# Designing a minibinder along the strand of a PQQ repeat protein

A tryptophan sits partway along a beta strand near the end of this target, its broad indole ring offering a platform for a binder's side chains. The target is a pyrrolo-quinoline quinone (PQQ) repeat domain-containing protein from an Acidobacteriota bacterium, possibly just one domain of it, and the design was a 92-residue minibinder. Every structure and outcome here was computed, with predicted complexes judged at their interface, and nothing was measured.

Target sequence: MPIVEACMDLVPVPDGERGSLSSGVRWTVRPRPESDGNYGRLEAVNLETGDSTWIARQRAPQTTGTLVTAGGLVFAGALDRRIAAYDAGTGEQLWQTRLNEVPSAAPITYGVDGRQYLAVIVGSGGYQSGSYGVMVPEIKNPPDRGAALWVFELN

Starting binder: DILRPVDVFDDPGSNIATVPVGPYRVVMPKKKGSRRVFFAIGRIKSPENADEELKELAEKMKEVLRKKYGYSDDITVTASLDEDDNVIVTVN

Predicted structure:
């Protein structure tokens, strides 16, 4: 379960001045104090007890839902344009790659002729790129990014 | 590696494309502009040969800029890693 660990300071702006996202308030975002400077928390939770099985933290918040595979991998995308794989049992990050844009939807897997693939949608549309850039400005991304579908093969 | 990229499908409505340049895919604007920094998606095959791989990327990228985007022959093109280990190409 991806969780954003952040605190906000909200300050009203005077009439006629621009707030954050044109909202009439200005906000500043920082990591939650207990998160050691990290916004991203991926947590495996036992649904019967509510206890954490494991927690994986990272600087950038996750921007997607998760994909859990039968092979014991968890995939999630993040605001720093990464898609990463974690061990489902331990939360250890096993793999990552950088993409041209922020992942915007949970990945999918599929098989063709005995080969397995992962498909990841990235895009600058709507909430993900606009809101996160204002809410978490210390996570910097290059300008002039574009929507794409990335396909990977599992080896 | 657990996974490797095999395809990229750019959104037709996007103002960018991913263009193959050697073993990399470079994020390119569809229209010529004043852009000086480009991301290259890919990885260094061999850390001990990283400088040579980046130099080859820069040479191939100069060809793409000259032939497809109309840049002059007198541009300087370099390739490097940024503080987050992204492969970038810079034009001066």
């Amino acid at each position: 379960m991806p969780i954003v660990e952040a605190c906000m300071d909200l300050v009203p702006v005077p009439d006629g001045e621009r707030g954050s996202l044109s909202s009439g308030v200005r906000w500043t975002v920082r990591p939650r104090p207990e998160s050691d400077g990290n916004y991203g928390r991926l947590e495996a939770v036992n649904l019967e007890t509510g206890d954490s099985t494991w927690i994986a933290r990272q600087r950038a918040p996750q921007t997607t839902g998760t994909l859990v595979t039968a092979g014991g991998l968890v995939f999630a995308g993040a605001l720093d344009r990464r898609i990463a794989a974690y061990d489902a049992g331990t939360g250890e990050q096993l793999w990552q790659t950088r993409l041209n844009e922020v992942p915007s939807a949970a990945p999918i897997t599929y098989g063709v002729d005995g080969r397995q693939y992962l498909a990841v949608i990235v895009g600058s549309g709507g909430y993900q790129s606009g809101s996160y850039g204002v809410m978490v400005p210390e996570i910097k991304n290059p300008p002039d990014r574009g929507a794409a579908l990335w396909v990977f093969e599992l080896n | 590696d657990i996974l490797r990229p095999v395809d990229v499908f750019d959104d037709p409505g996007s103002n960018i494309a991913t263009v193959p340049v050697g073993p990399y895919r470079v994020v390119m604007p569809k229209k010529k502009g004043s852009r000086r920094v480009f991301f290259a998606i890919g990885r260094i095959k061999s850390p001990e040969n990283a400088d040579e791989e980046l130099k080859e990327l820069a040479e191939k990228m100069k060809e793409v800029l000259r032939k497809k985007y109309g840049y002059s022959d007198d541009i300087t093109v370099t390739a490097s890693l940024d503080e987050d280990d992204n492969v970038i190409v810079t034009v001066n």

That tryptophan is the target's W150. In the starting model, the binder's first strand ran beside it, making backbone hydrogen bonds to the target's L149, V151 and E153, while the binder's P5, V8 and I41 rested against W150 itself. Each round made one swap in the baseline, meaning the best design so far.

## Round 1: I16H

I16H was predicted to weaken binding. Isoleucine 16, on the binder's second strand, had leaned against the target's R145, and with histidine the complex could not be modelled reliably. Arginine has a greasy stem beneath its charged tip, which may suit a hydrocarbon neighbor better than a polar ring. The starting design remained the baseline.

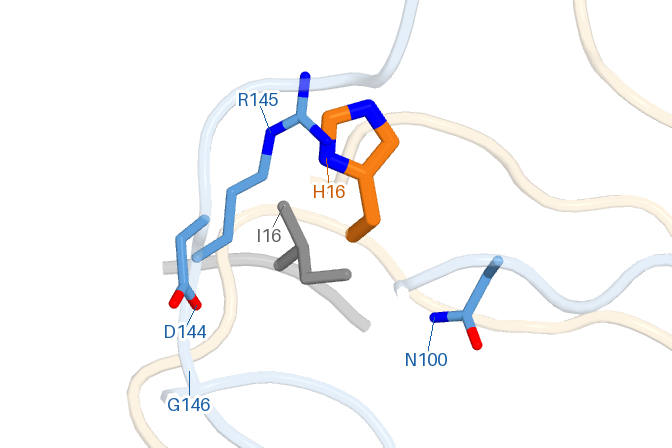
I16H near the target's D144, R145 and G146, with the old side chain in gray, the new one in orange and target residues in blue. Here and below, any dashes link polar atoms that lie close in one sampled model; the text follows the consensus of the predictions, so the two can differ.

## Round 2: V6M

The calculation disfavored V6M, and it was dropped. Valine 6, in the binder's first strand, had touched the target's Y117, V151 and F152 and hydrogen-bonded to the V151 backbone. The methionine variant had no dependable placement. Valine branches close to the backbone and favors strand geometry, an advantage the longer, more flexible methionine may have lacked.

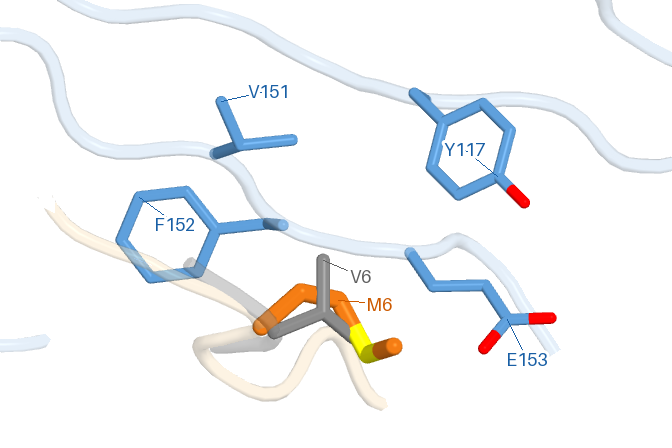
V6M beside the target's Y117, V151 and F152.

## Round 3: L3P

Predicted affinity decreased with L3P, so leucine stayed. Near the start of the binder's first strand, L3 had nestled among the target's F75, W95, L118, F152 and L154, with a backbone hydrogen bond to W95. The proline variant's binding mode was uncertain. Proline has less reach and restricts the backbone, so it plausibly fitted this hydrophobic pocket poorly.

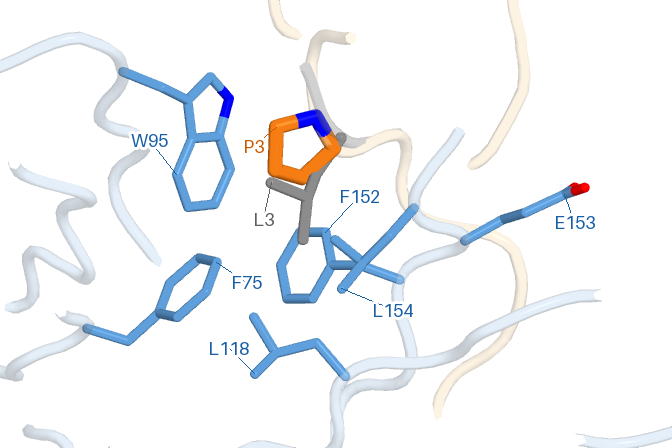
L3P among the target's F75, W95, L118, F152 and L154.

## Round 4: V6G

V6G was computed to be unfavorable and was not kept. Glycine removed the side chain that had met the target's Y117, V151 and F152, and no trustworthy arrangement emerged. It also loosens the backbone. Since both a longer residue and a smaller one had fared worse, valine's compact, branched shape seemed to matter.

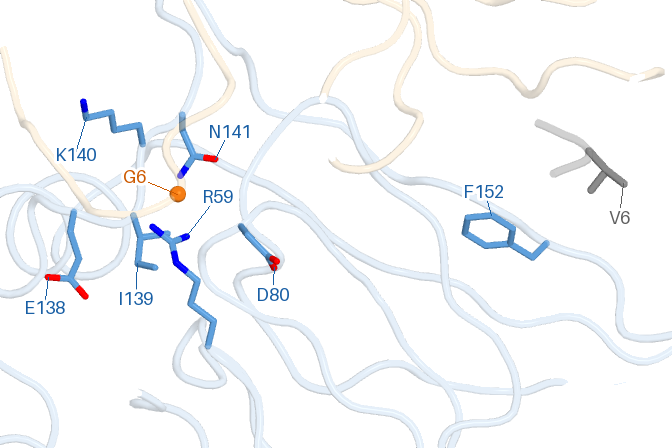
V6G, with the variant overlaid on the earlier design's pose and the target's R59, D80, E138 to N141 and F152 drawn.

## Round 5: L3E

L3E was expected to reduce affinity, leaving the baseline unchanged. The binder's leucine had been surrounded by aromatic and aliphatic target residues, whereas the glutamate variant could not be placed with confidence. Burying a carboxylate there would probably mean stripping away its water without supplying a compensating charge.

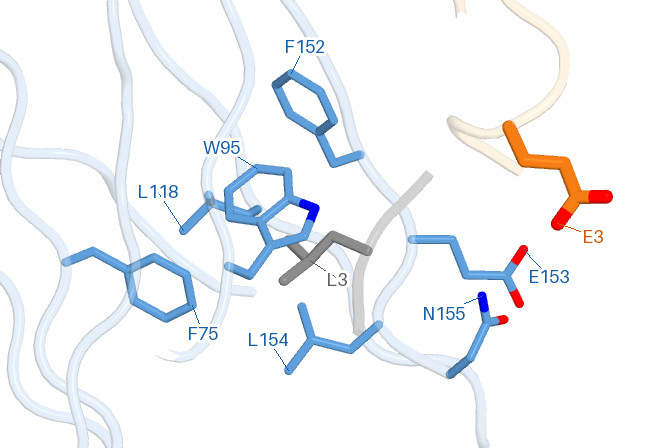
L3E overlaid on the earlier design's pose, near the target's F75, W95, L118 and F152.

## Round 6: L3M

L3M was predicted to weaken binding and was set aside. Methionine is hydrophobic and close to leucine in size, yet this variant also lacked a reliable bound structure. Being greasy was apparently not enough. Together, the swaps at position 3 suggested that the pocket around the target's W95 and F152 prefers leucine's forked shape.

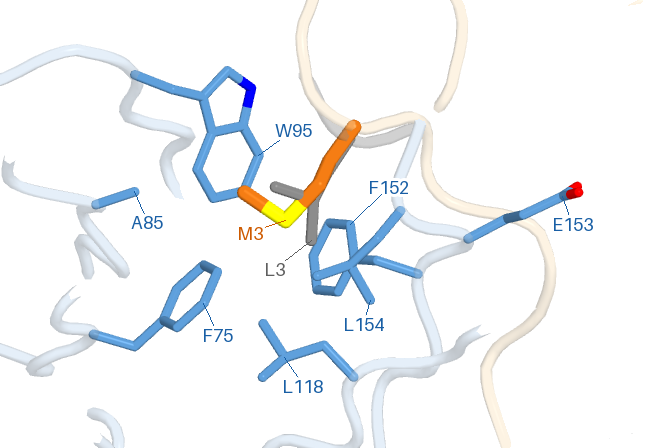
L3M with the target's F75, W95, L118, F152 and L154.

## Round 7: D11L

Predicted affinity increased sharply with D11L, which became the new baseline. In the loop after the binder's first strand, aspartate had touched the target's A147 and hydrogen-bonded to it backbone to backbone. Leucine kept both interactions and also reached A148. Alanines offer a charged side chain little, so a nonpolar one was probably the better match.

Other binder residues shifted too. S14 settled against the target's A147, R4 pressed against E153, and D84 formed a salt bridge with the target's R82, while P5 lost contact with W150.

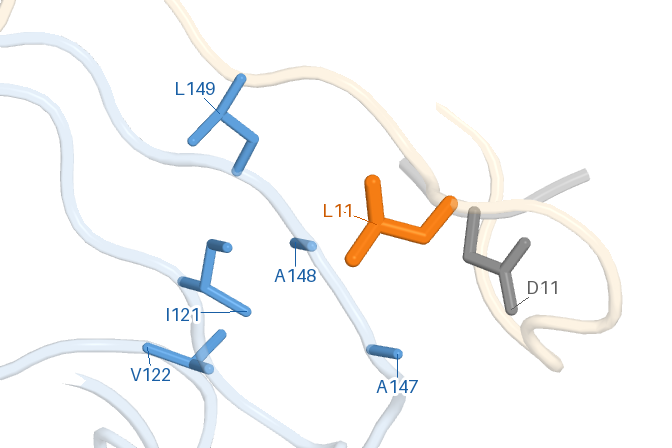
D11L beside the target's A147, A148 and L149.

## Round 8: S14G

S14G was computed to be unfavorable relative to the D11L baseline, so serine stayed. This binder loop residue had rested on the target's A147 and hydrogen-bonded to its backbone. Glycine only grazed R145, G146 and A147.

The binder gained contacts from P5 to W150, L11 to L149 and N15 to R145, but lost those from I16 to G146 and P29 to D144. The likeliest reading is that serine's small hydroxyl group helped fasten the two loops together.

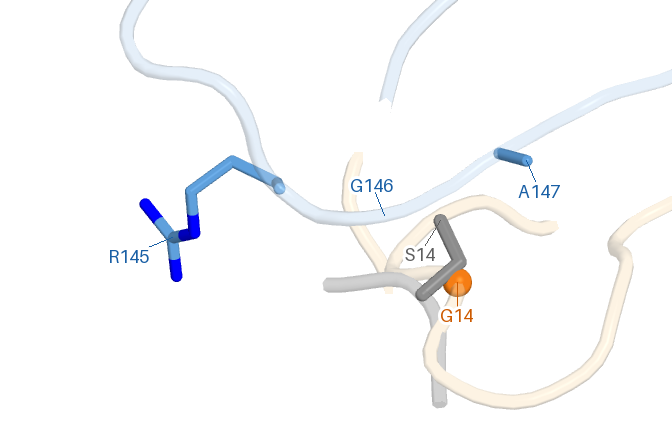
S14G next to the target's R145, G146 and A147.

## Round 9: D10S

D10S left predicted affinity essentially unchanged and was not carried forward. At the end of the binder's first strand, aspartate and serine alike just brushed the target's A147 and A148, so the charge seemed dispensable. The binder's P29 lost contact with D144, and its D84 and N86 lost hydrogen bonds to the target's Q96 and R98, at no evident cost.

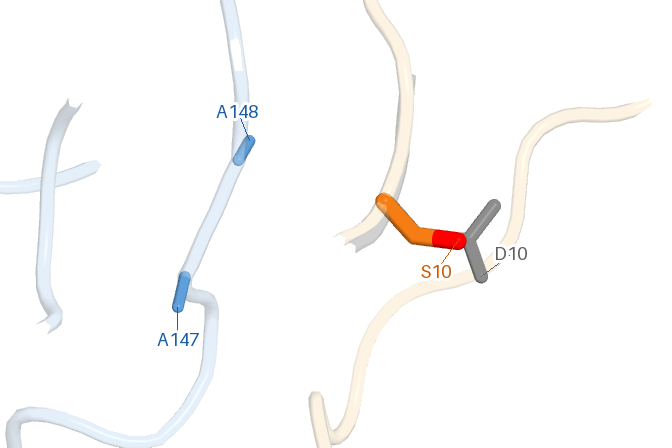
D10S near the target's A147 and A148.

## Round 10: N15R

N15R was expected to reduce affinity greatly and was discarded. The binder's loop asparagine had only skimmed the target's R145 and G146, but with arginine the model found no convincing way to dock. A long, positive side chain may have crowded the loop or been repelled by R145, although such light original contacts leave the cause uncertain.

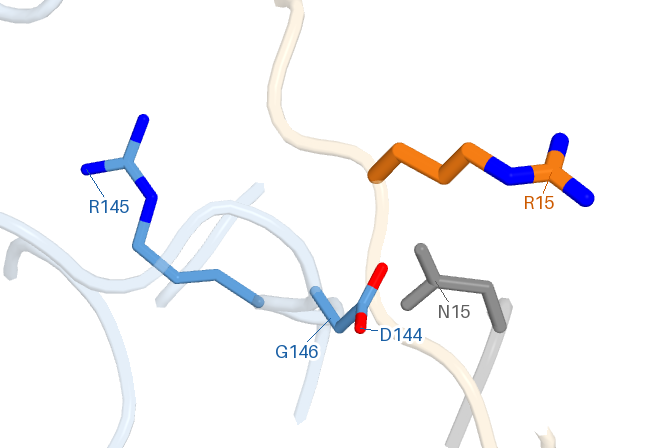
N15R overlaid on the earlier design's pose, by the target's D144, R145 and G146.

## Round 11: D10L

The calculation disfavored D10L, and the baseline held. Like the aspartate it replaced, leucine made only glancing contact with the target's A147 and A148. Elsewhere, the binder's R35 gained contact with D144 as P29 lost it. These changes do not clearly explain the result. The same substitution had helped at position 11, but here leucine found no extra surface to cover.

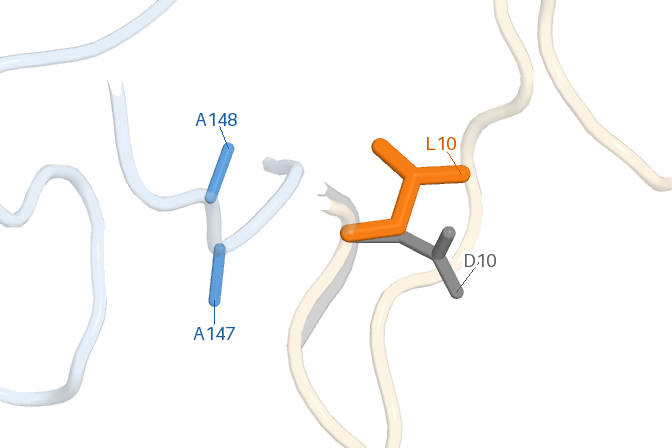
D10L alongside the target's A147 and A148.

## Round 12: V8Y

Predicted affinity fell steeply with V8Y, so it was not adopted. Valine 8, in the binder's first strand, had sat against the target's W150, and the tyrosine variant gave no credible complex. Pairing aromatic rings can be attractive, but it takes room. Tyrosine was probably too bulky to lie against the tryptophan while the strands stayed paired.

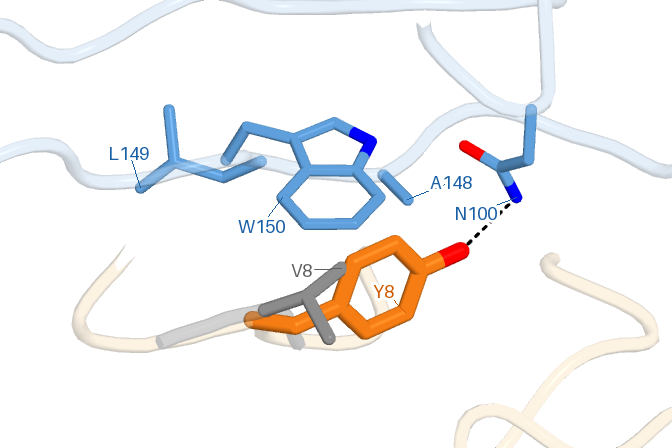
V8Y by the target's W150, with N100, A148 and L149.

## Round 13: E83Q

E83Q was computed to be roughly neutral, and the baseline kept its glutamate. This binder loop residue had formed salt bridges with the target's R82 and R98, while glutamine made no lasting contact. The binder's D84 also lost its bridge to R82, and P29 left D144.

Meanwhile, the binder's R35 gained a salt bridge with D144, along with packing and a hydrogen bond at the target's P143. Those gains may have offset the losses, or the original salt bridges may have been worth little.

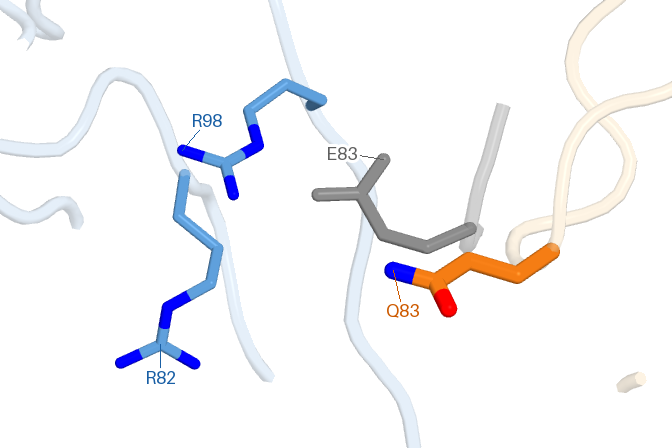
E83Q with the target's R82 and R98.

## Round 14: V6N

V6N was predicted to weaken binding and was not retained. The binder's asparagine preserved valine's contacts with the target's Y117, V151 and F152, including the backbone hydrogen bond. Farther away, R35 gained a salt bridge with the target's D144, which P29 stopped touching.

The same neighbors need not mean the same fit. A polar amide probably suited this nonpolar patch less well, and like methionine and glycine, asparagine lacks valine's strand-favoring branch.

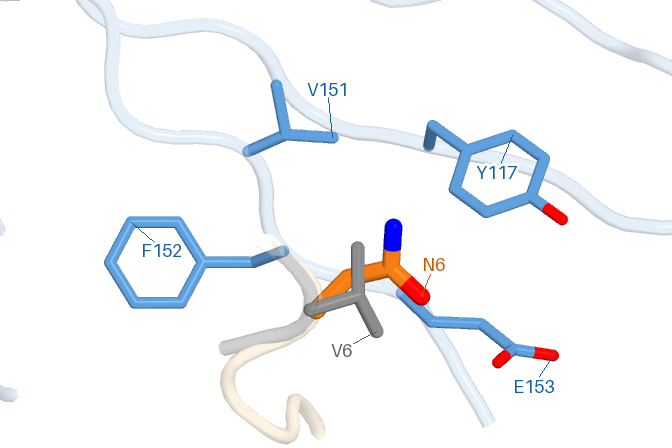
V6N against the target's Y117, V151 and F152.

## Round 15: R36S

R36S was strongly favored by the calculation and joined D11L in the baseline. The binder's loop arginine had made no consistent target contact, and serine only brushed the target's P143, so direct contacts do not explain the gain.

The binder's I16 now lay against D144 and R145, and P5 returned to W150. R4 lost its packing against E153, F9 its contact with V151, and E83 its salt bridge to the target's R82. Removing a long, charged side chain may have let the binder settle more comfortably against the target's loop.

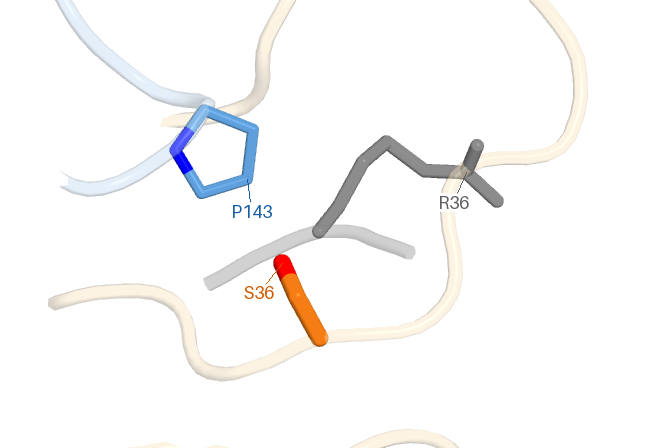
R36S near the target's P143.

## The resulting design

The best design carried D11L and R36S. Its predicted binding was far better than the starting design's, and its interface was modelled with confidence.

Final binder: DILRPVDVFDLPGSNIATVPVGPYRVVMPKKKGSRSVFFAIGRIKSPENADEELKELAEKMKEVLRKKYGYSDDITVTASLDEDDNVIVTVN

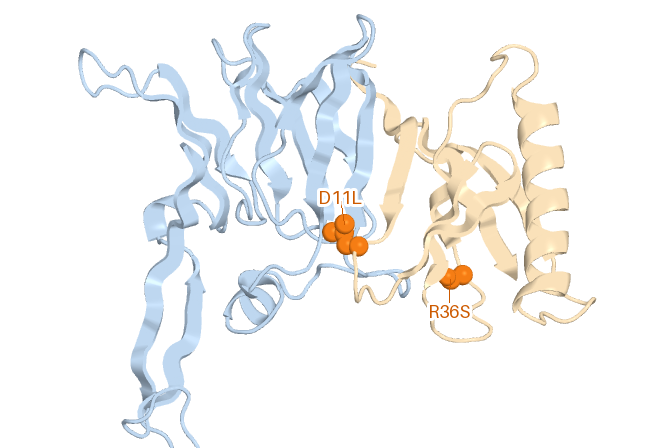
The whole final complex, with the target in pale blue, the binder in pale orange and the side chains that differ from the start as orange spheres.

## What this target wants

The predictions favor a binder strand paired with the target's L149 to E153, carrying closely fitted nonpolar side chains. Binder position 3 preferred leucine in the pocket formed by the target's F75, W95, L118, F152 and L154. Position 6 preferred valine against Y117, V151 and F152, and position 8 preferred valine to tyrosine beside W150. The binder's P5, F39 and I41 also covered that tryptophan, though they were never varied.

Along the target's P143 to A148 stretch, the calculations favor leucine at binder position 11, a hydrogen-bonding serine at 14, isoleucine at 16 and a small serine at 36. Positions 10 and 83 each tolerated a neutral polar replacement.

The models argue against reshaping the anchors at 3 and 6, adding bulk at 8, placing arginine at 15 or 36, or putting leucine at 10, where it had little to pack against.